# Minibinder design against flagellar assembly protein FliH

The binder covered a largely hydrophobic surface formed by the target's N-terminal helix, the helix following it, and a helix near the C-terminus, with charged residues around the rim. The target was a flagellar assembly protein FliH/type III secretion system HrpE domain-containing protein, and the binder was a helical miniprotein of 77 residues. All structures and outcomes here were predicted by computer, not measured.

Target sequence: MGQSLLTLALDIAQQVVRTTLAEQPETVAAAVRDVLHINPSAGGQLRLWANPDDIELIRLHLADELKEGHWRVLADESIARGGCRAETPFGDIDATLQTRWRRVAASLGRNGPWEEPA

Starting binder: DNFDFKLLKEVFLEAYKKYPKKIPPDADDGDILVKLVAAILQAFLSTMPKEVQEAVKNNPKVQKLIKEFEDLVKEFQ

Computed backbone of the complex, before any changes:
């Protein structure tokens, strides 16, 4: 019984999250800012990948941070809106919603991938 | 606006029907479901920056959504 109810709750919560982030797309800037601050500039190639629909918001809200850190911002359709992925000389940072959601689901004993609607 | 609260009610009903009626009718499973959804949302938001948490929590559509979940659950009891 609890597994079926938990699976239903996860599905509903995922839809609520996806809809809310799509409605307030500017929240992507806060998520990206955290990534930029975790990886201070140390030279080398710094690339930030985000959904094409978020690119202008990221550049608008984070222009100073991107310039200061010498970040190249690139579009990747496979990254859900509201998330990002950073490539740095120290390694890659996966701050995508898929990874964040997977970690929450795993903490509840479930394998619930972030699925895009059809 | 990519999501209508009325459409969320339909998503909730469809998800509820998708899982066989293994939820005992004598338990307050609707309240349990709403609390589980709220806990999962809080767990997910805790992985986000505080600015994002506040933006989601202060969104009037999210606050209205929580209330509509409570009301929807009462209709199934």
């Amino acid at each position: 019984m609890g597994q079926s109810l938990l699976t239903l709750a996860l599905d509903i919560a995922q839809q609520v999250v996806r809809t809310t982030l799509a409605e307030q797309p500017e929240t992507v800037a806060a998520a990206v800012r955290d990534v930029l601050h975790i990886n201070p500039s140390a030279g080398g190639q710094l690339r930030l990948w985000a959904n094409p629909d978020d690119i202008e918001l990221i550049r608008l809200h984070l222009a100073d941070e991107l310039k200061e850190g010498h970040w190249r911002v690139l579009a990747d359709e496979s990254i859900a809106r509201g998330g990002c992925r950073a490539e740095t000389p120290f390694g890659d940072i996966d701050a995508t919603l898929q990874t964040r959601w997977r970690r929450v689901a795993a903490s509840l004993g479930r394998n619930g991938p972030w699925e895009e609607p059809a | 606006d990519n999501f209508d609260f009325k459409l969320l009610k339909e998503v909730f009903l469809e998800a509820y029907k998708k899982y066989p009626k293994k939820i005992p009718p004598d338990a307050d499973d609707g309240d349990i479901l709403v609390k589980l959804v709220a806990a999962i949302l809080q767990a997910f938001l805790s992985t986000m920056p505080k600015e994002v948490q506040e933006a989601v929590k202060n969104n009037p559509k999210v606050q209205k959504l929580i209330k509509e979940f409570e009301d929807l659950v009462k209709e199934f009891q």

Each round was built on the best design so far and ranked against it, and substitutions were carried forward only where stated. Target residues are labelled as such; all others belong to the binder.

## Rounds

1. Val37Asp + Lys61Leu ranked worse than the starting design. Val37 had sat against target Ala9, Ile12 and Ala13, and Lys61 had formed a salt bridge with target Glu23. The variant could not be placed reliably. Burying a carboxylate among nonpolar groups was a likely cause, although the salt bridge was removed too.

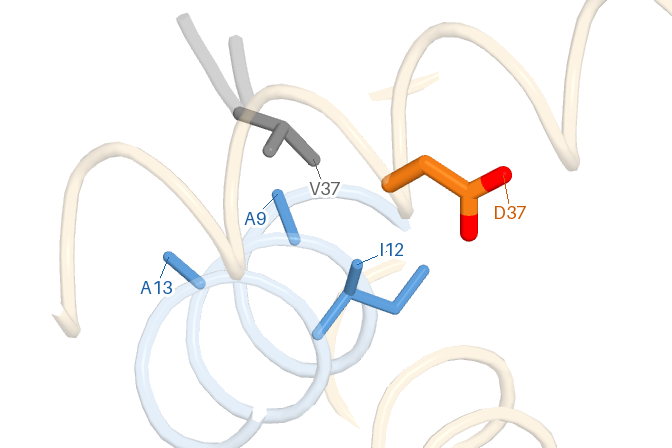
Val37Asp overlaid on the earlier pose, with the old side chain gray, the new one orange, and target Ala9, Ile12 and Ala13 blue. Dashes in these pictures mark polar contacts in a single prediction; the text goes by what most predictions agree on, which may be fewer bonds.

2. Lys35Arg left the ranking about level and was not kept. Neither side chain at this helix 2 position made lasting contact with the target, and the swap preserved the positive charge.

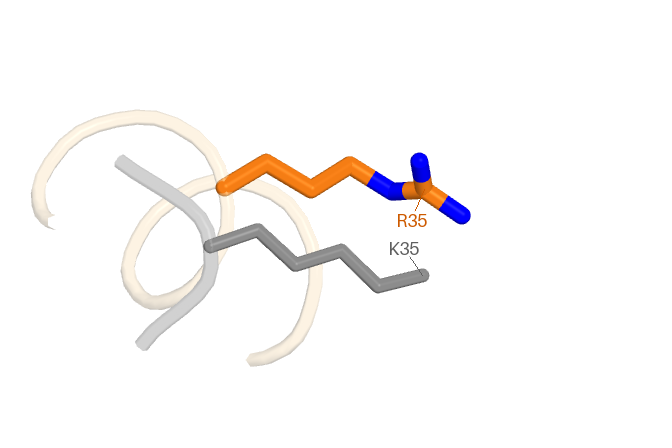
Lys35Arg, with no target residue near enough to draw.

3. Ile23His + Ala43Lys ranked better and was carried forward. Loop residue 23 still touched target Met1, and residue 43 on helix 2 still lay against target Val104, a contact that lysine's hydrocarbon stem can supply. Tyr19 traded target Leu8 for target Met1 and Leu5. The contacts did not reveal which substitution helped.

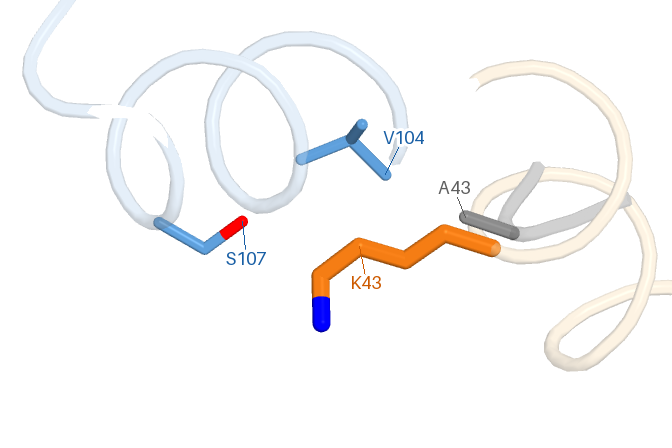
Ala43Lys beside target Val104 and Ser107.

4. With Phe3Ala + Pro24Gly, the design ranked better, and both were kept. Ala3 gave up the old ring's contact with target Thr19, while loop position 24 had no stable contact before or after. Phe5 now met target Gln15 and Thr19, and Asp29 reached target Leu5. The binder's N-terminal end may have settled more comfortably, with one phenylalanine standing in for another.

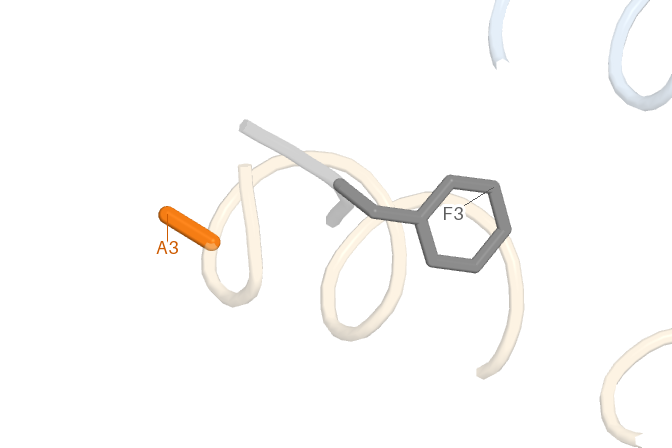
Phe3Ala, with the old binder overlaid on the new pose and no target residue in range.

5. Asp1Trp + Leu33Gln ranked far worse. Asp1 had been near the like charge of target Glu23, while Leu33 on helix 2 had nestled among target Leu5, Leu8, Ala9 and Ile12. No dependable pose emerged. A polar amide in that hydrophobic patch seemed the likelier culprit, though it was not tested alone.

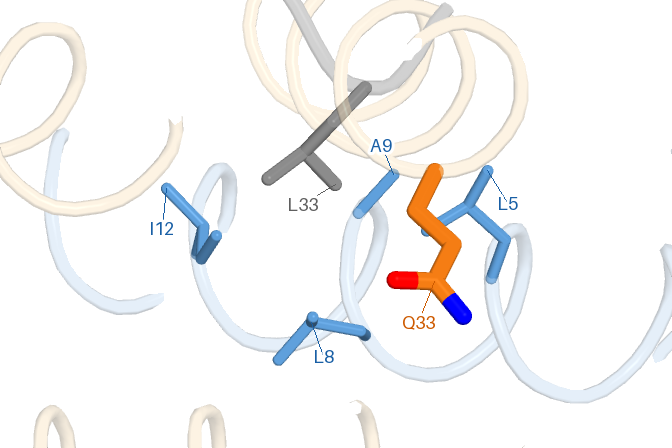
Leu33Gln overlaid on the earlier pose, with target Leu5, Leu8, Ala9 and Ile12.

6. Ile40Met + Ala55Leu produced a far worse ranking. Ile40 had bridged two target helices, touching target Ala9, Leu10, Ala13, Trp101 and Leu108, whereas Ala55 had only grazed the target. The variant's placement was uncertain. Methionine is also hydrophobic, but its longer, unbranched chain may have fitted this pocket poorly, and Leu55 could have contributed.

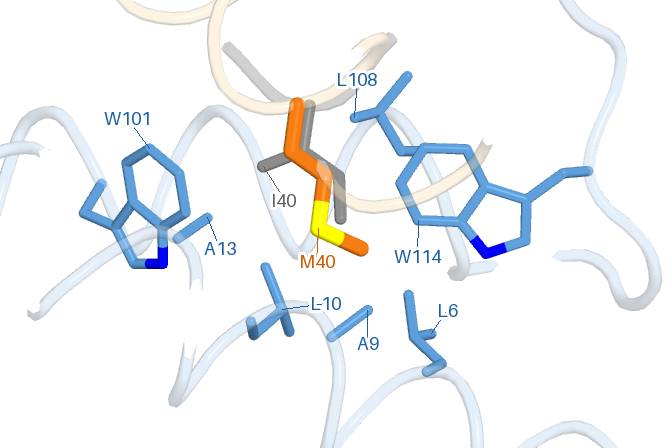
Ile40Met among target Ala9, Leu10, Ala13, Trp101 and Leu108.

7. Leu8Lys + Leu41Lys + Phe44Tyr + Glu51Gln ranked far worse. Leu41 had rested on target Ala13 and Val16, and Phe44 on target Val17, Arg100, Trp101 and Val104. Binder Leu8 and Glu51 had touched target Gln15 and Ala30, respectively. No convincing complex was predicted, plausibly because a charge and a hydroxyl entered the hydrophobic centre together.

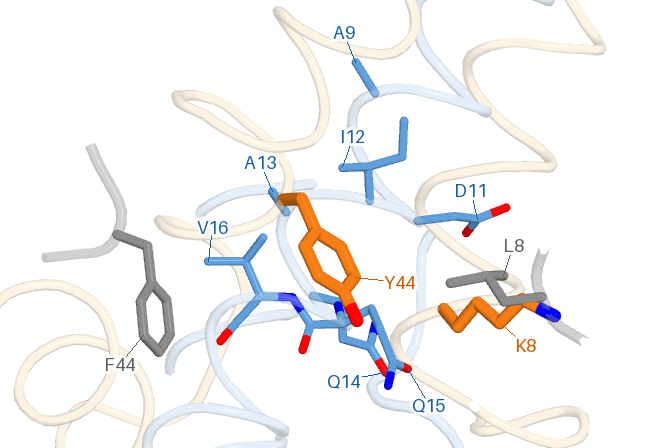
Phe44Tyr and Leu8Lys overlaid on the earlier pose, with target Ile12, Ala13, Gln15 and Val16.

8. The design with Ile32Val + Asn59Asp + Lys61Asp + Phe69Leu ranked far worse. Asn59 had hydrogen-bonded to target Glu23 and Lys61 had paired with its charge; now two aspartates stood near that glutamate and probably repelled it. Val32 still touched target Leu5, but Leu69 lost the contact Phe69 had made with target Ile12, another possible cost.

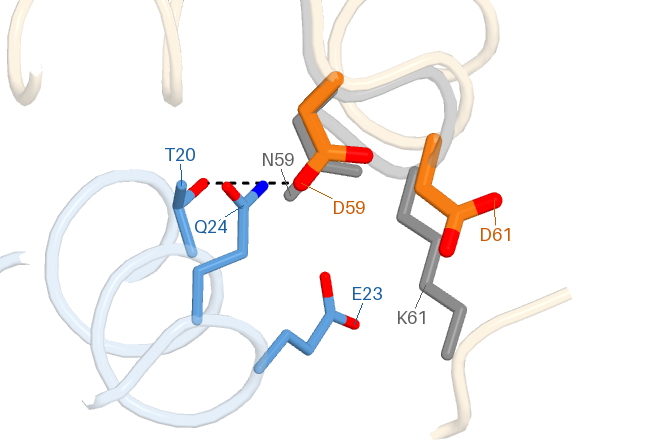
Asn59Asp and Lys61Asp near target Thr20, Glu23 and Gln24.

9. Phe44Leu + Lys61Ala also ranked far worse. Leu44 kept the same neighbours, target Val17, Arg100, Trp101 and Val104, but presumably filled the space between them less well than a broad aromatic ring. Ala61 also forfeited the salt bridge to target Glu23, so the two effects could not be separated.

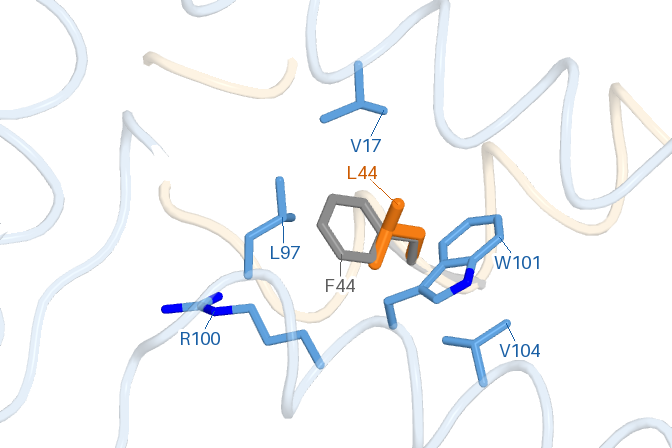
Phe44Leu among target Val17, Leu97, Arg100, Trp101 and Val104.

10. Lys22Ser + Ile40Val + Ala55Val + Lys61Arg ranked worse. Val40, one carbon shorter than isoleucine, no longer reached target Ala9 or Leu108. Position 22 stayed out of contact, Val55 gained packing against target Gln24 and Thr27, and Arg61 preserved the salt bridge. An underfilled pocket at position 40 was the most plausible explanation.

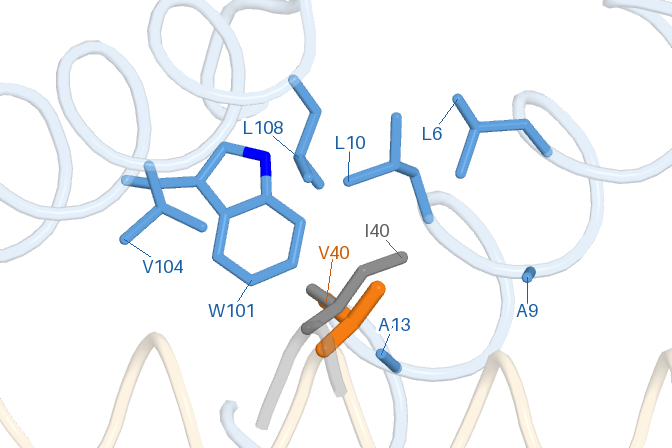
Ile40Val with target Ala9, Leu10, Ala13, Trp101 and Leu108.

11. Ala15Lys + Pro25Leu + Lys35Arg + Asn59Ser ranked better and became the best design so far. Where Ala15 on helix 1 had made no lasting contact, Lys15 formed salt bridges with target Asp11 and Glu115. Leu25 brushed target Leu5, Arg35 stayed clear of the target, and Ser59 lost the hydrogen bonds to target Thr20 and Glu23. The new charge pairing may have driven the gain, but four residues changed and the pose shifted.

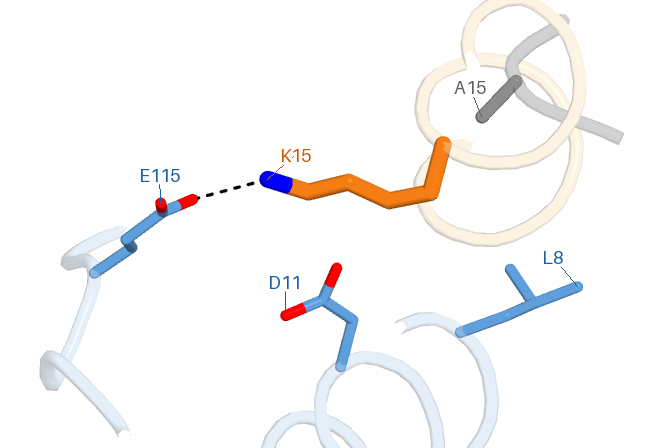
Ala15Lys, with the old binder overlaid on the new pose, near target Leu8, Asp11 and Glu115.

12. Ala55Met ranked better and was retained. Alanine at this helix 3 position had scarcely reached target Gln24 and Glu26, whereas methionine packed against both. Its long, flexible chain probably closed a gap at the rim by lying along the carbon portions of those polar residues.

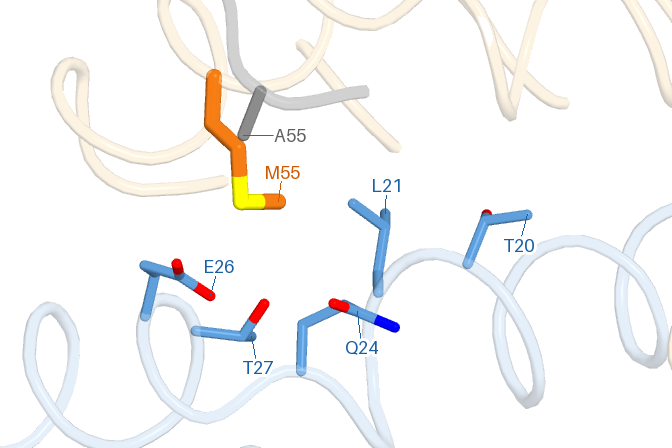
Ala55Met beside target Thr20, Leu21, Gln24, Glu26 and Thr27.

13. Ile32Lys + Ile40Val + Leu41Met + Phe69Leu gave a worse ranking. Lys32 kept target Leu5 but lost target Met1, and Val40 again fell short of target Ala9 and Leu108. Met41 and Leu69 retained their predecessors' partners. Thinner packing could account for the drop, although no single substitution could be blamed.

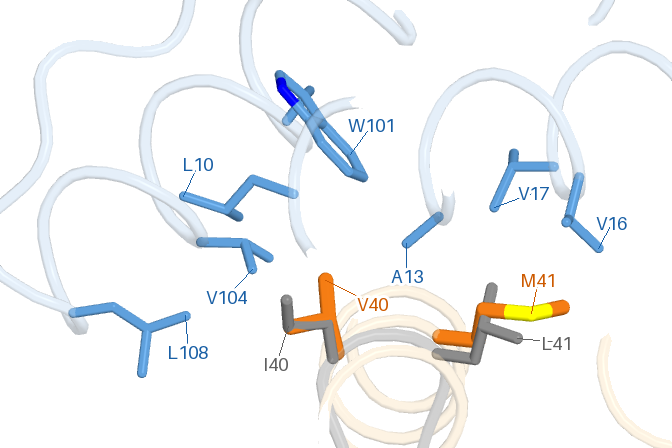
Ile40Val and Leu41Met with target Leu10, Ala13, Val16, Trp101 and Leu108.

14. Leu41Met on its own ranked worse. Leucine had touched target Ala13 and Val16, while methionine held only the latter. Branched leucine apparently matched this stretch of helix more closely, suggesting that shape mattered as well as hydrophobicity.

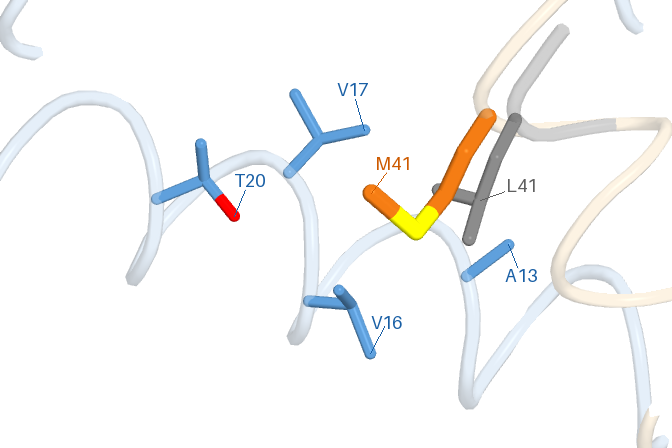
Leu41Met near target Ala13, Val16, Val17 and Thr20.

15. Leu41Met + Phe44Leu ranked far worse. Met41 again lost target Ala13, and Leu44 missed target Leu21, which the ring had reached in the best design so far. The drop exceeded that for Leu41Met alone, pointing to a separate cost for replacing phenylalanine with a smaller, nonaromatic residue.

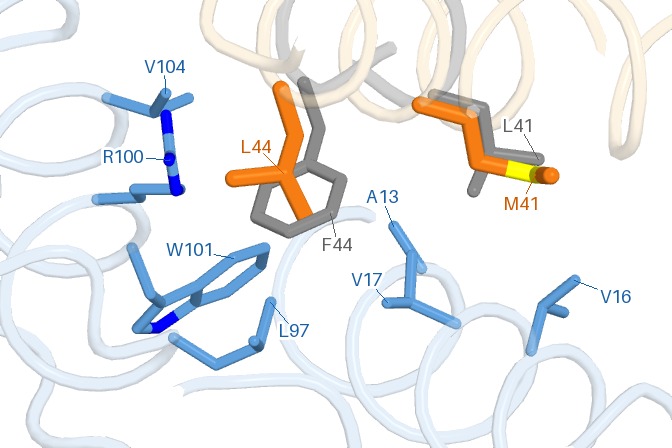
Phe44Leu and Leu41Met with target Ala13, Val16, Val17, Arg100 and Trp101.

16. With Val37Met + Phe44Asn, the binder ranked far worse. Val37 had fitted against target Ala9, Ile12 and Ala13, and Phe44 had spanned target Val17, Leu21, Arg100, Trp101 and Val104. No reliable pose remained. Small, polar asparagine was probably a poor replacement for the ring, and methionine may have crowded the valine's site.

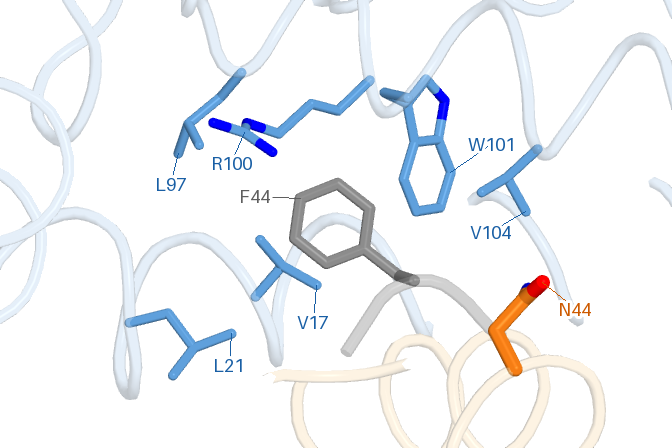
Phe44Asn overlaid on the earlier pose, with target Val17, Leu21, Arg100, Trp101 and Val104.

17. Ile32Glu + Leu41Met + Phe44Leu + Phe69Leu ranked far worse. Glu32 lost target Met1, Met41 exchanged target Ala13 for target Val17, and Leu44 lost target Leu21, while Leu69 stayed on target Ile12. The pair shared with round 15 may have been enough to cause the decline.

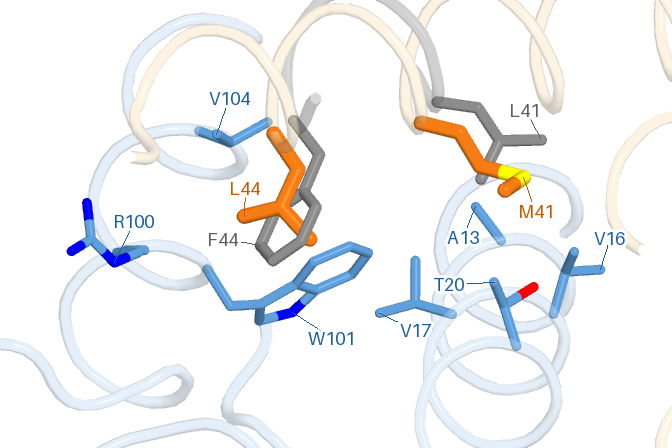
Phe44Leu and Leu41Met beside target Ala13, Val16, Val17, Trp101 and Val104.

18. Tyr19Gln + Pro49Gly ranked worse. Tyr19 had lain against target Ser4 and Leu8 and hydrogen-bonded to their backbone, but glutamine only skimmed the serine. Gly49 lost proline's contacts with target Ala30 and Asp34. Both loops thus gave up a foothold, and glycine may also have made its loop too flexible.

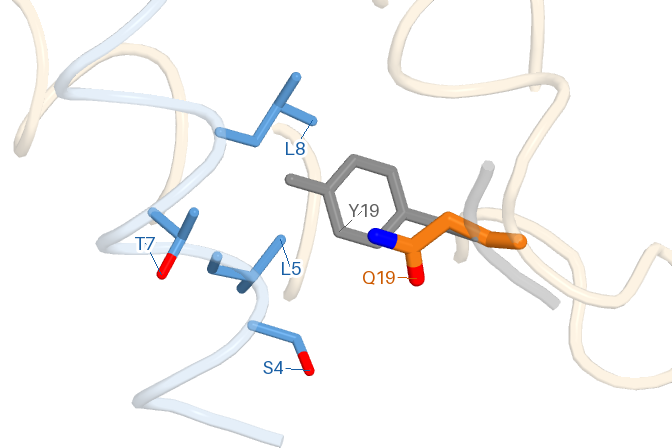
Tyr19Gln near target Ser4, Leu5, Thr7 and Leu8.

19. Val52Gln led to a worse ranking. On helix 3, glutamine kept valine's contact with target Thr27, added target Ala31, and hydrogen-bonded to the backbone of target Thr27 and Gly82. Those gains did not explain the result. Losses elsewhere may have outweighed them, as Phe44 left target Leu21 and Met48 left target Leu97 and Arg100.

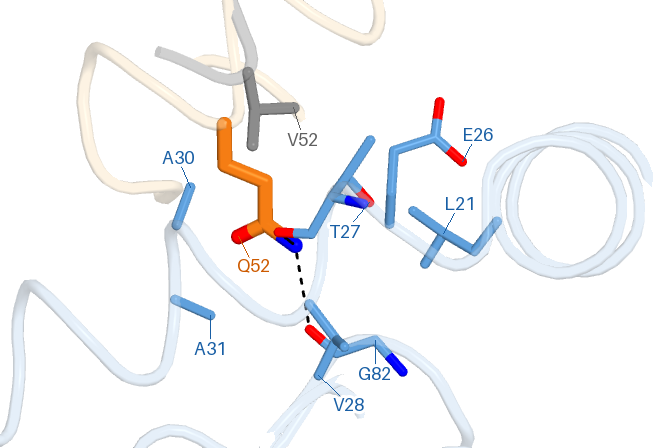
Val52Gln with target Leu21, Thr27, Ala31 and Gly82.

## Final design

The best design overall came from round 12. It ranked far better than the start and had a confidently predicted interface. It carried Phe3Ala + Ala15Lys + Ile23His + Pro24Gly + Pro25Leu + Lys35Arg + Ala43Lys + Ala55Met + Asn59Ser.

Final binder: DNADFKLLKEVFLEKYKKYPKKHGLDADDGDILVRLVAAILQKFLSTMPKEVQEMVKNSPKVQKLIKEFEDLVKEFQ

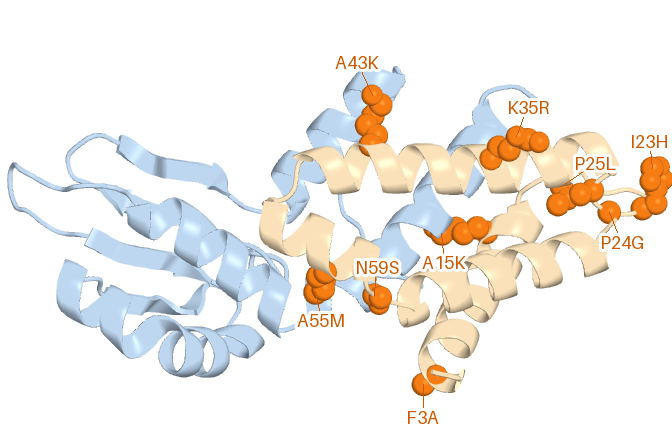
The final complex, with the target pale blue, the binder pale orange, and side chains that differ from the start as orange spheres.

## What the predictions favored

The predictions favored a closely fitted hydrophobic face on helix 2: Leu33, Val37 and Leu41 along the target's first helix, with branched Ile40 and aromatic Phe44 reaching across to target Trp101. Every round that altered one of these ranked worse, whether it added polarity or merely changed shape, although only Leu41Met was tested alone.

Gains came around that core. Methionine at position 55 was the one isolated improvement, and lysine at position 15, facing target Asp11, belonged to a favorable set. The rankings also supported keeping Val52 and, less directly, Tyr19 and Pro49. The changes to avoid were polar or charged residues in the core, smaller side chains at positions 40 and 44, acidic residues at 59 and 61 near target Glu23, and extra hydrogen bonds that came at the expense of central packing.